# Designing a minibinder for a bacterial periplasmic binding protein

The target, a bacterial protein containing a periplasmic binding protein domain: MCGYVGADLTVQGRALGEEVIRKYGLKSGDYAIVYGAWGDPGRYIREEATAVAFEEAGIIVTRIKSLPEWAADPSLALPTYSAAVLALPEVKAICYTGGQALGAAGLYMEAVGREPGEIINFGYDLSPEVTLNFKQGWVQLTSDQQPFLQGYIPTLSIALTVKYELAPLNVDTSKGFVDETSFAAVAELVELGVR

The starting binder, 87 residues long: SEEVRRLVKEGLEDLKDYLENNESYDEYSEESYKFAVMAMEALELIFMDDGDYTVDEAIEYVKNKYNGSEKSLRLVRELMEIIEEAQ

Here is the predicted structure of the unmutated complex.
């Protein structure tokens, strides 16, 4: 047995919420928006965990439903996401559903007249668009599932067990974060096919 | 050896479970999926009961089948060589 390498979606979502609170100093009474497939059972596990972590810290969360077709064309979300931010001018942080949505954070912020860094835009996964939004200051943090390690470490564990009789590794990738200081290095690894 | 084959068989079952349960896809995860599939097939071709491929032959096979990056292929080769040397 090669051991377990991966991210539990509940653990991932909770860890992300806690890191955003810690790193950016969110306080009880602050407002946040969490986009997600709310109302579609089984489709918002990590988003719910992030929202719950915020709510346990006293942060007031607005859940806004995202539709699946918006992942293929994030501009379709623009009317809904603009309305959500305009209705909540004091919002401090916004959680996006995945790399396509997070990669459009700048589009959404410009539509409502926000400057880079005013709102903590964060979410899950990495994409070329998310990388660009890090460079431009639109995105502050993303949770990285580390899909390369999920294949590589189990294979390495086989080799180590065969060679040295070591026990298989169990690796939890749920607390991998990418921020403004680390995104460039991770983007290089993605271009090389090792992320 | 029979112990190496047994350990490889156990690891293959876990890798197959990972690949079957990976429903998420994004552009960046495609190469990581290819790595896992190439590693799994190389292990089968080299070390399982009916496997008679050399490392070189297995790497050429998975390279042609999956079109994985040179970096991924190099890492697969390195791991297969470690296992082969331990036999």
């Amino acid at each position: 047995m090669c051991g377990y390498v991966g991210a539990d979606l509940t653990v991932q979502g909770r860890a992300l919420g806690e890191e955003v609170i810690r790193k950016y100093g969110l306080k009880s009474g602050d407002y946040a928006i969490v986009y997600g497939a709310w109302g579609d059972p089984g489709r918002y596990i990590r988003e719910e965990a992030t929202a719950v972590a915020f709510e346990e810290a006293g942060i007031i969360v607005t859940r806004i439903k995202s539709l699946p077709e918006w992942a293929a064309d994030p501009s379709l979300a623009l009317p809904t996401y603009s309305a959500a931010v305009l209705a909540l001018p004091e919002v401090k942080a916004i959680c996006y559903t995945g790399g396509q949505a997070l990669g459009a954070a700048g589009l959404y912020m410009e539509a409502v007249g926000r400057e880079p860094g005013e709102i903590i835009n964060f979410g899950y996964d990495l994409s070329p668009e998310v990388t660009l939004n890090f460079k431009q200051g639109w995105v502050q943090l993303t949770s990285d599932q580390q899909p390369f390690l999920q294949g590589y470490i189990p294979t390495l564990s086989i080799a180590l067990t065969v060679k040295y009789e070591l026990a298989p590794l169990n690796v939890d990738t749920s607390k991998g974060f990418v921020d403004e200081t680390s995104f460039a290095a991770v983007a290089e690894l993605v271009e090389l096919g090792v992320r | 050896s029979e112990e190496v084959r047994r350990l490889v068989k156990e690891g293959l079952e876990d890798l197959k479970d990972y690949l079957e349960n990976n429903e998420s896809y994004d552009e960046y995860s495609e190469e990581s999926y290819k790595f896992a599939v190439m590693a799994m097939e190389a292990l089968e071709l080299i070390f399982m009961d009916d496997g008679d491929y050399t490392v070189d032959e297995a790497i050429e096979y998975v390279k042609n089948k999956y079109n994985g990056s040179e970096k991924s292929l190099r890492l697969v080769r390195e791991l297969m060589e470690i296992i082969e040397e331990a036999q």

The target site centers on a largely hydrophobic helical stretch from Pro147 to Lys163, flanked by loop residues Gln145 and Glu165. Met1 to Tyr4, Leu9 and Leu192 to Val194 complete it.

All structures and outcomes here are predicted by computer, and none has been checked by experiment. Each design is compared with the parent sequence, the best one so far. At first this is the starting binder, which cannot be placed reliably on the target.

## Design 1: L79D

Problem: Binder Leu79, in helix 5, has no established target contacts. What does a small acidic replacement do?

Solution: The calculation disfavors L79D, and the binder's position stays uncertain. No contacts explain the result.

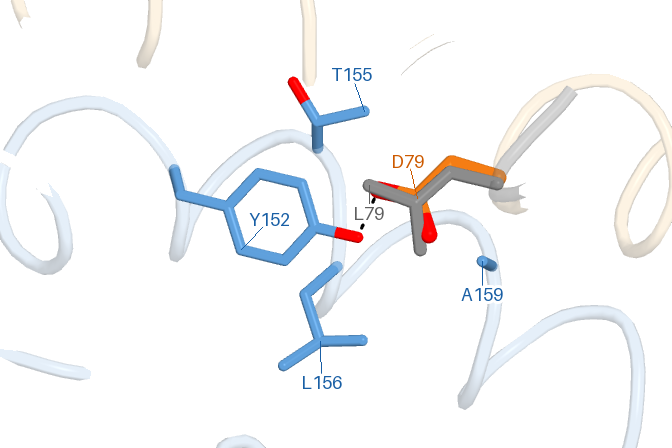
L79D near target Tyr152, Thr155, Leu156 and Ala159, with the old side chain gray, the new one orange and target residues blue. Dashes in these pictures mark polar contacts in a single prediction; the discussion ignores those that don't recur across predictions.

## Design 2: S29I

Problem: Binder Ser29 lies in a loop, without a known partner. How does hydrophobic isoleucine fare here?

Solution: S29I is disfavored, and docking remains unresolved. A branched side chain may suit this loop less well than small, polar serine.

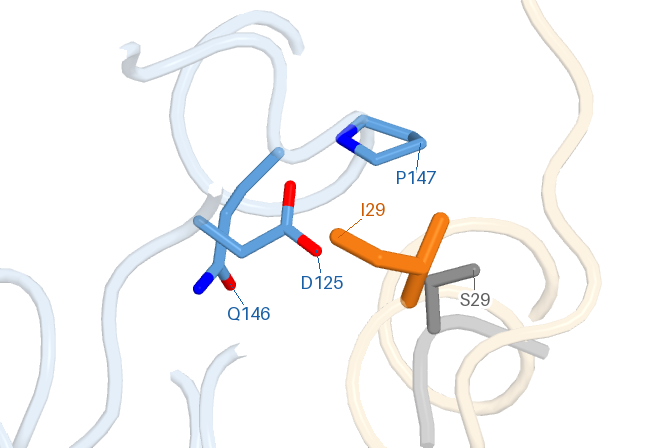
S29I near target Asp125, Gln146 and Pro147.

## Design 3: V8Y

Problem: The contacts of binder Val8, in helix 1, are undefined. What happens with a large aromatic ring?

Solution: The calculation prefers the parent sequence. Tyrosine may crowd its neighbors, but there is no dependable interface to confirm this.

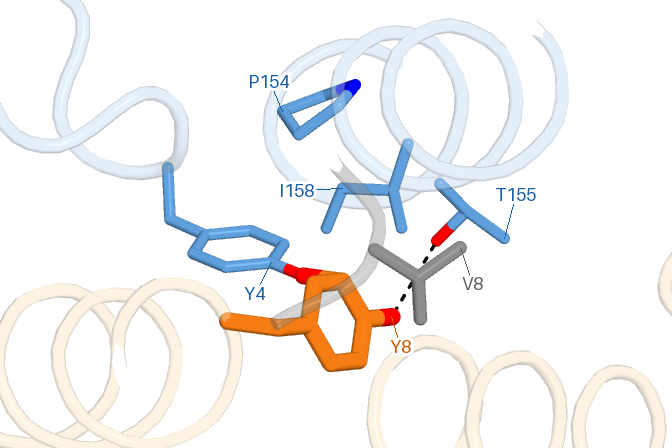
V8Y near target Tyr4, Pro154, Thr155 and Ile158.

## Design 4: M80K

Problem: Binder Met80, in helix 5, has no assigned partner. What follows from substituting positively charged lysine?

Solution: This mutation is disfavored and leaves the placement unsettled. Losing methionine might weaken the binder's own packing.

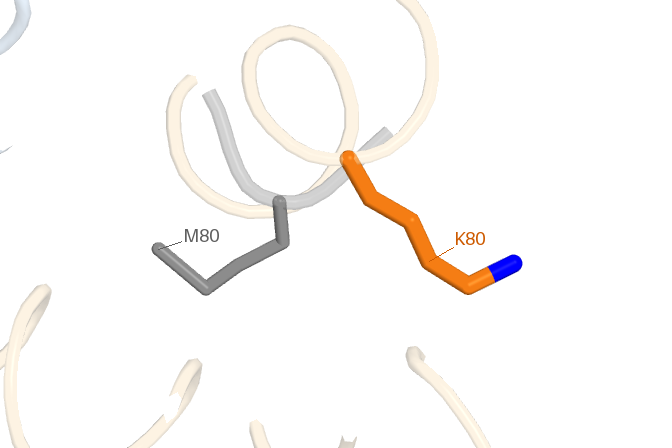
M80K, with no target residue close enough to draw.

## Design 5: A39K

Problem: Binder Ala39, in helix 3, has no reliable contacts. How does a long, charged side chain compare?

Solution: The calculation disfavors A39K, with no clear docking arrangement. The position may offer little room for bulk or charge.

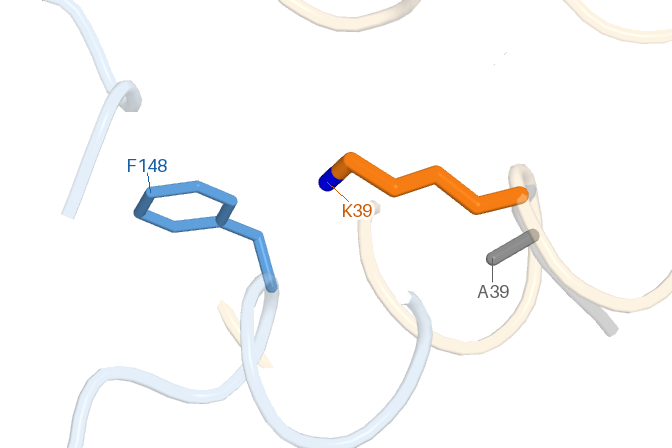
A39K near target Phe148.

## Design 6: A86D

Problem: Binder Ala86 sits near the end of helix 5, its contacts unknown. What does aspartate change?

Solution: A86D is disfavored, and the complex remains ill-defined. Aspartate forms helices less readily than alanine, which could contribute.

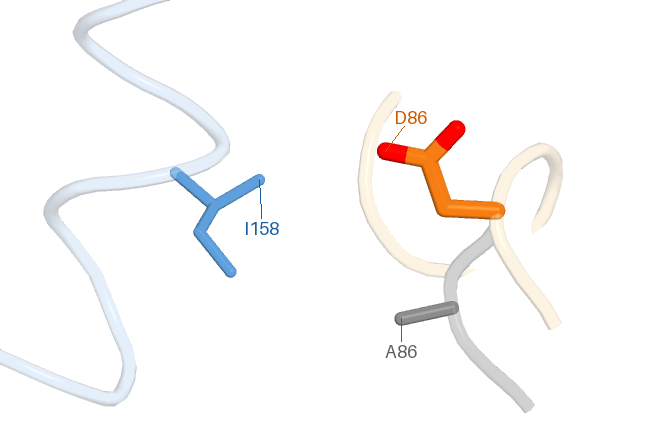
A86D near target Ile158.

## Design 7: L79R

Problem: Binder Leu79 still lacks defined contacts. How does a positive charge fare there?

Solution: Arginine, like aspartate, is disfavored and gives no trustworthy placement. The sign of the charge therefore seems not to be the issue.

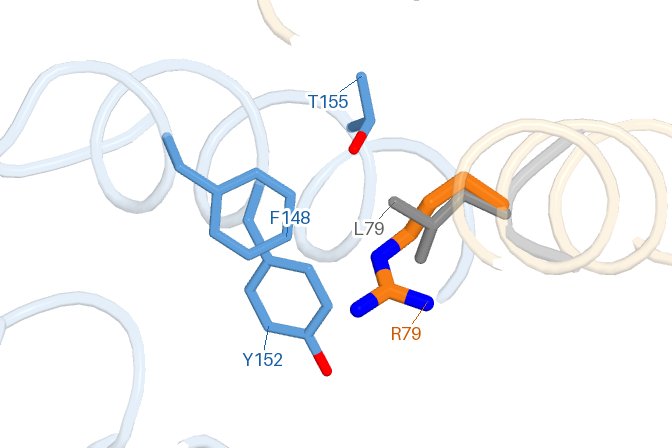
L79R near target Phe148, Tyr152 and Thr155.

## Design 8: L79N

Problem: With its partners still unknown, what if binder Leu79 becomes neutral, polar asparagine?

Solution: The calculation again favors leucine, and docking stays uncertain. All three replacements are hydrophilic, suggesting that this position needs a hydrophobic side chain.

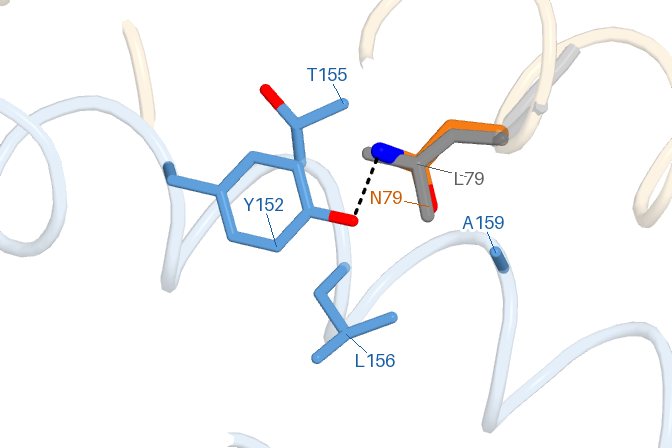
L79N near target Tyr152, Thr155, Leu156 and Ala159.

## Design 9: S32Q

Problem: Binder Ser32, in helix 3, has no established contacts. What does a longer polar side chain do?

Solution: S32Q is disfavored. With the binder still unplaced, the reason is unclear.

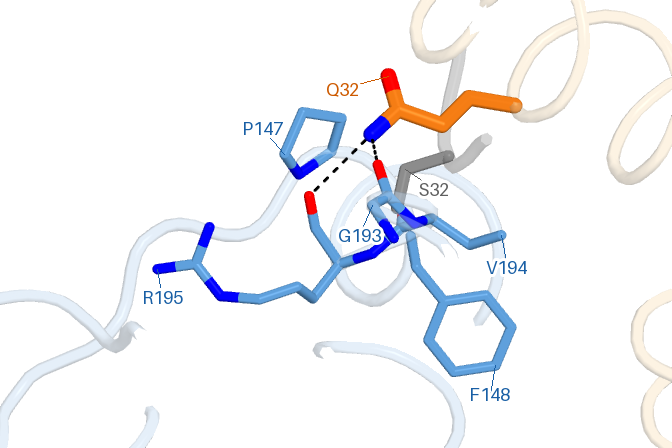
S32Q near target Pro147, Phe148 and Gly193 to Arg195.

## Design 10: G11F

Problem: Binder Gly11, in helix 1, has neither a side chain nor a known partner. What happens with phenylalanine?

Solution: The calculation disfavors G11F, and no credible interface emerges. The ring may take up space needed for close packing.

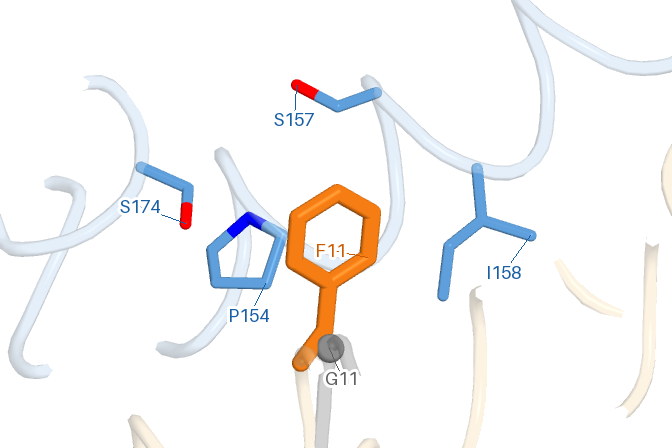
G11F near target Pro154, Ser157, Ile158 and Ser174.

## Design 11: E3R

Problem: Binder Glu3, early in helix 1, has no defined contacts. What does reversing its charge do?

Solution: E3R is strongly favored and joins the parent sequence. The binder now has a definite predicted position. Arg3 forms a salt bridge with target Glu165, hydrogen-bonds to the backbone of Thr161 and Val162, and rests against Val162.

Backbone carbonyls near a helix's C-terminal end are good acceptors for arginine. Glutamate could not donate those hydrogen bonds and would probably repel Glu165.

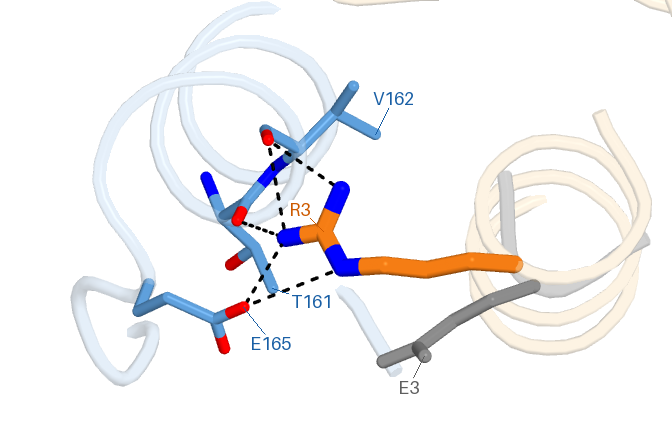
E3R near target Thr161, Val162 and Glu165.

## Design 12: S24P

Problem: Binder Ser24, in helix 2, makes no consistent contact with the target. What is the effect of rigid proline?

Solution: The calculation strongly disfavors S24P. Pro24 makes no lasting contact either, but other residues change partners. Binder Tyr28 now meets target Pro128 and Val190, and binder Ile83 meets Ile158.

Meanwhile, binder Arg3 loses its salt bridge to Glu165, Val4 leaves Val162, and Asp14 loses its hydrogen bond to the Cys2 backbone. Proline may reshape helix 2 and so disturb how helix 1 sits.

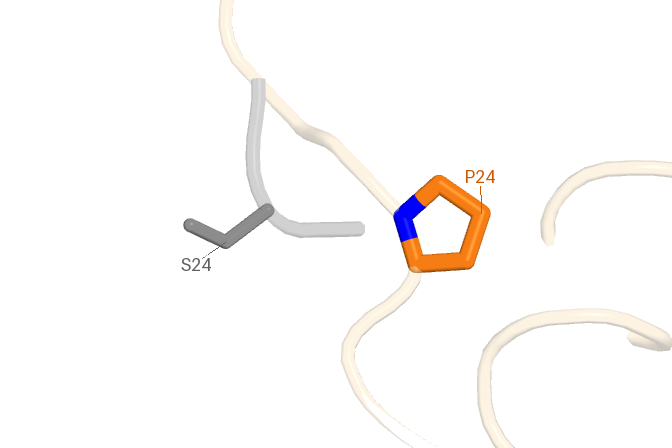
S24P, with no target residue close enough to draw.

## Design 13: Y25E

Problem: Binder Tyr25, in helix 2, lies against target Pro147 and Gln150 and hydrogen-bonds to the backbone of Pro147 and Gly151. How does glutamate compare?

Solution: Y25E is strongly disfavored, and the binder can no longer be placed with confidence. Glutamate lacks both the ring and the hydroxyl donor, and its charge probably suits this uncharged patch poorly.

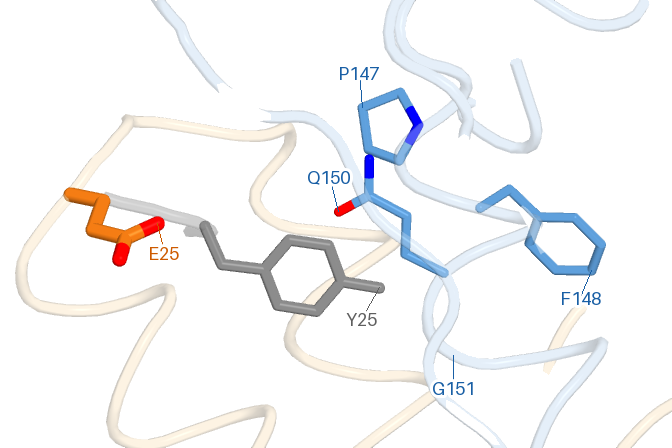
Y25E near target Pro147, Phe148, Gln150 and Gly151.

## Design 14: D14V

Problem: Binder Asp14, in helix 1, touches target Cys2 and hydrogen-bonds to its backbone. What does nonpolar valine do?

Solution: D14V is disfavored. The binder shifts, with Val14 against target Pro154. Binder Leu15 reaches Gly151, Leu43 reaches Ile158, and Tyr18 hydrogen-bonds to the Pro147 backbone.

However, binder Tyr18 loses its Tyr4 contact and Gln150 hydrogen bond, and Tyr25 loses its bond to Pro147. Aspartate probably holds helix 1 in register through a hydrogen bond that valine's side chain cannot make.

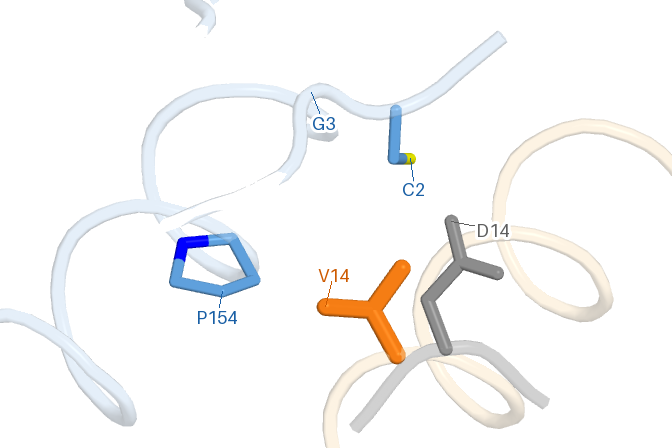
D14V near target Cys2, Gly3 and Pro154.

## Design 15: Y18H

Problem: Binder Tyr18, in helix 1, contacts target Tyr4 and Gln150 and hydrogen-bonds to Gln150. What changes with histidine's smaller ring?

Solution: The calculation strongly favors Y18H, which is kept alongside E3R. His18 stays against target Tyr4 and hydrogen-bonds to the Gly3 backbone. Binder Asn22 now bonds to Gln150, Ser24 bonds to Gln145, and Tyr33 meets Pro147.

Binder Asp14 gives up its packing against Cys2, and Tyr25 loses its contacts with Pro147. The shorter ring probably fits the target's N-terminal loop better while freeing Gln150 for other partners.

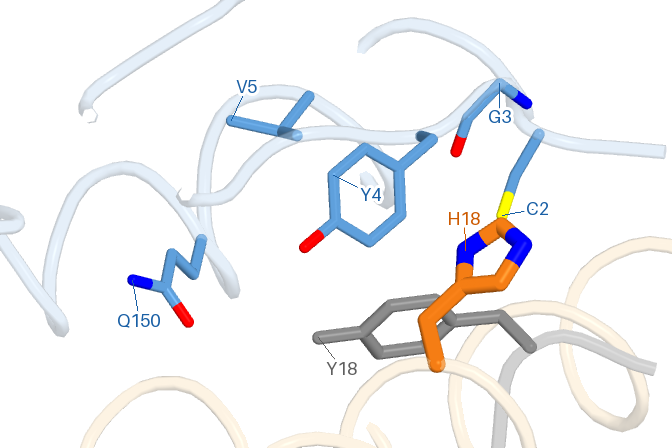
Y18H near target Cys2 to Val5 and Gln150.

## What the predictions favor

The best design carries E3R and Y18H. It is strongly favored over the start, and its interface is predicted with confidence.

Final sequence: SERVRRLVKEGLEDLKDHLENNESYDEYSEESYKFAVMAMEALELIFMDDGDYTVDEAIEYVKNKYNGSEKSLRLVRELMEIIEEAQ

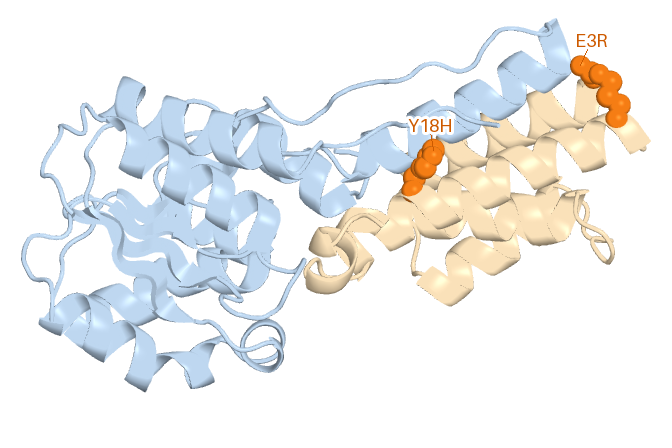
The final complex, with the target pale blue, the binder pale orange and the mutated side chains as orange spheres.

The predictions favor polar anchors along binder helix 1. Position 3 suits arginine, which engages target Glu165 and the nearby backbone. Positions 14 and 18 suit aspartate and histidine, which hydrogen-bond to the backbone of target Cys2 and Gly3.

The modelled center is largely hydrophobic. Binder Phe35, Ala39, Leu75 and Leu79 cover target Phe148, Tyr152, Thr155 and Leu156, while Val4, Leu7, Ile83 and Ala86 surround target Val162. This may explain why hydrophilic replacements at 39, 79 and 86 are disfavored. At the rim, binder Asn22, Ser24 and Tyr33 bond to the target's glutamines, and Glu85 pairs with target Lys163, although these contributions are not isolated.

The predictions argue against charged or polar groups in that center, and against added bulk at binder positions 8, 11 and 32, though these mutations were tried only before the binder had a defined placement. They also disfavor proline at 24, glutamate at 25 and valine at 14. A new hydrophobic contact is a poor predicted trade when it displaces the polar anchors.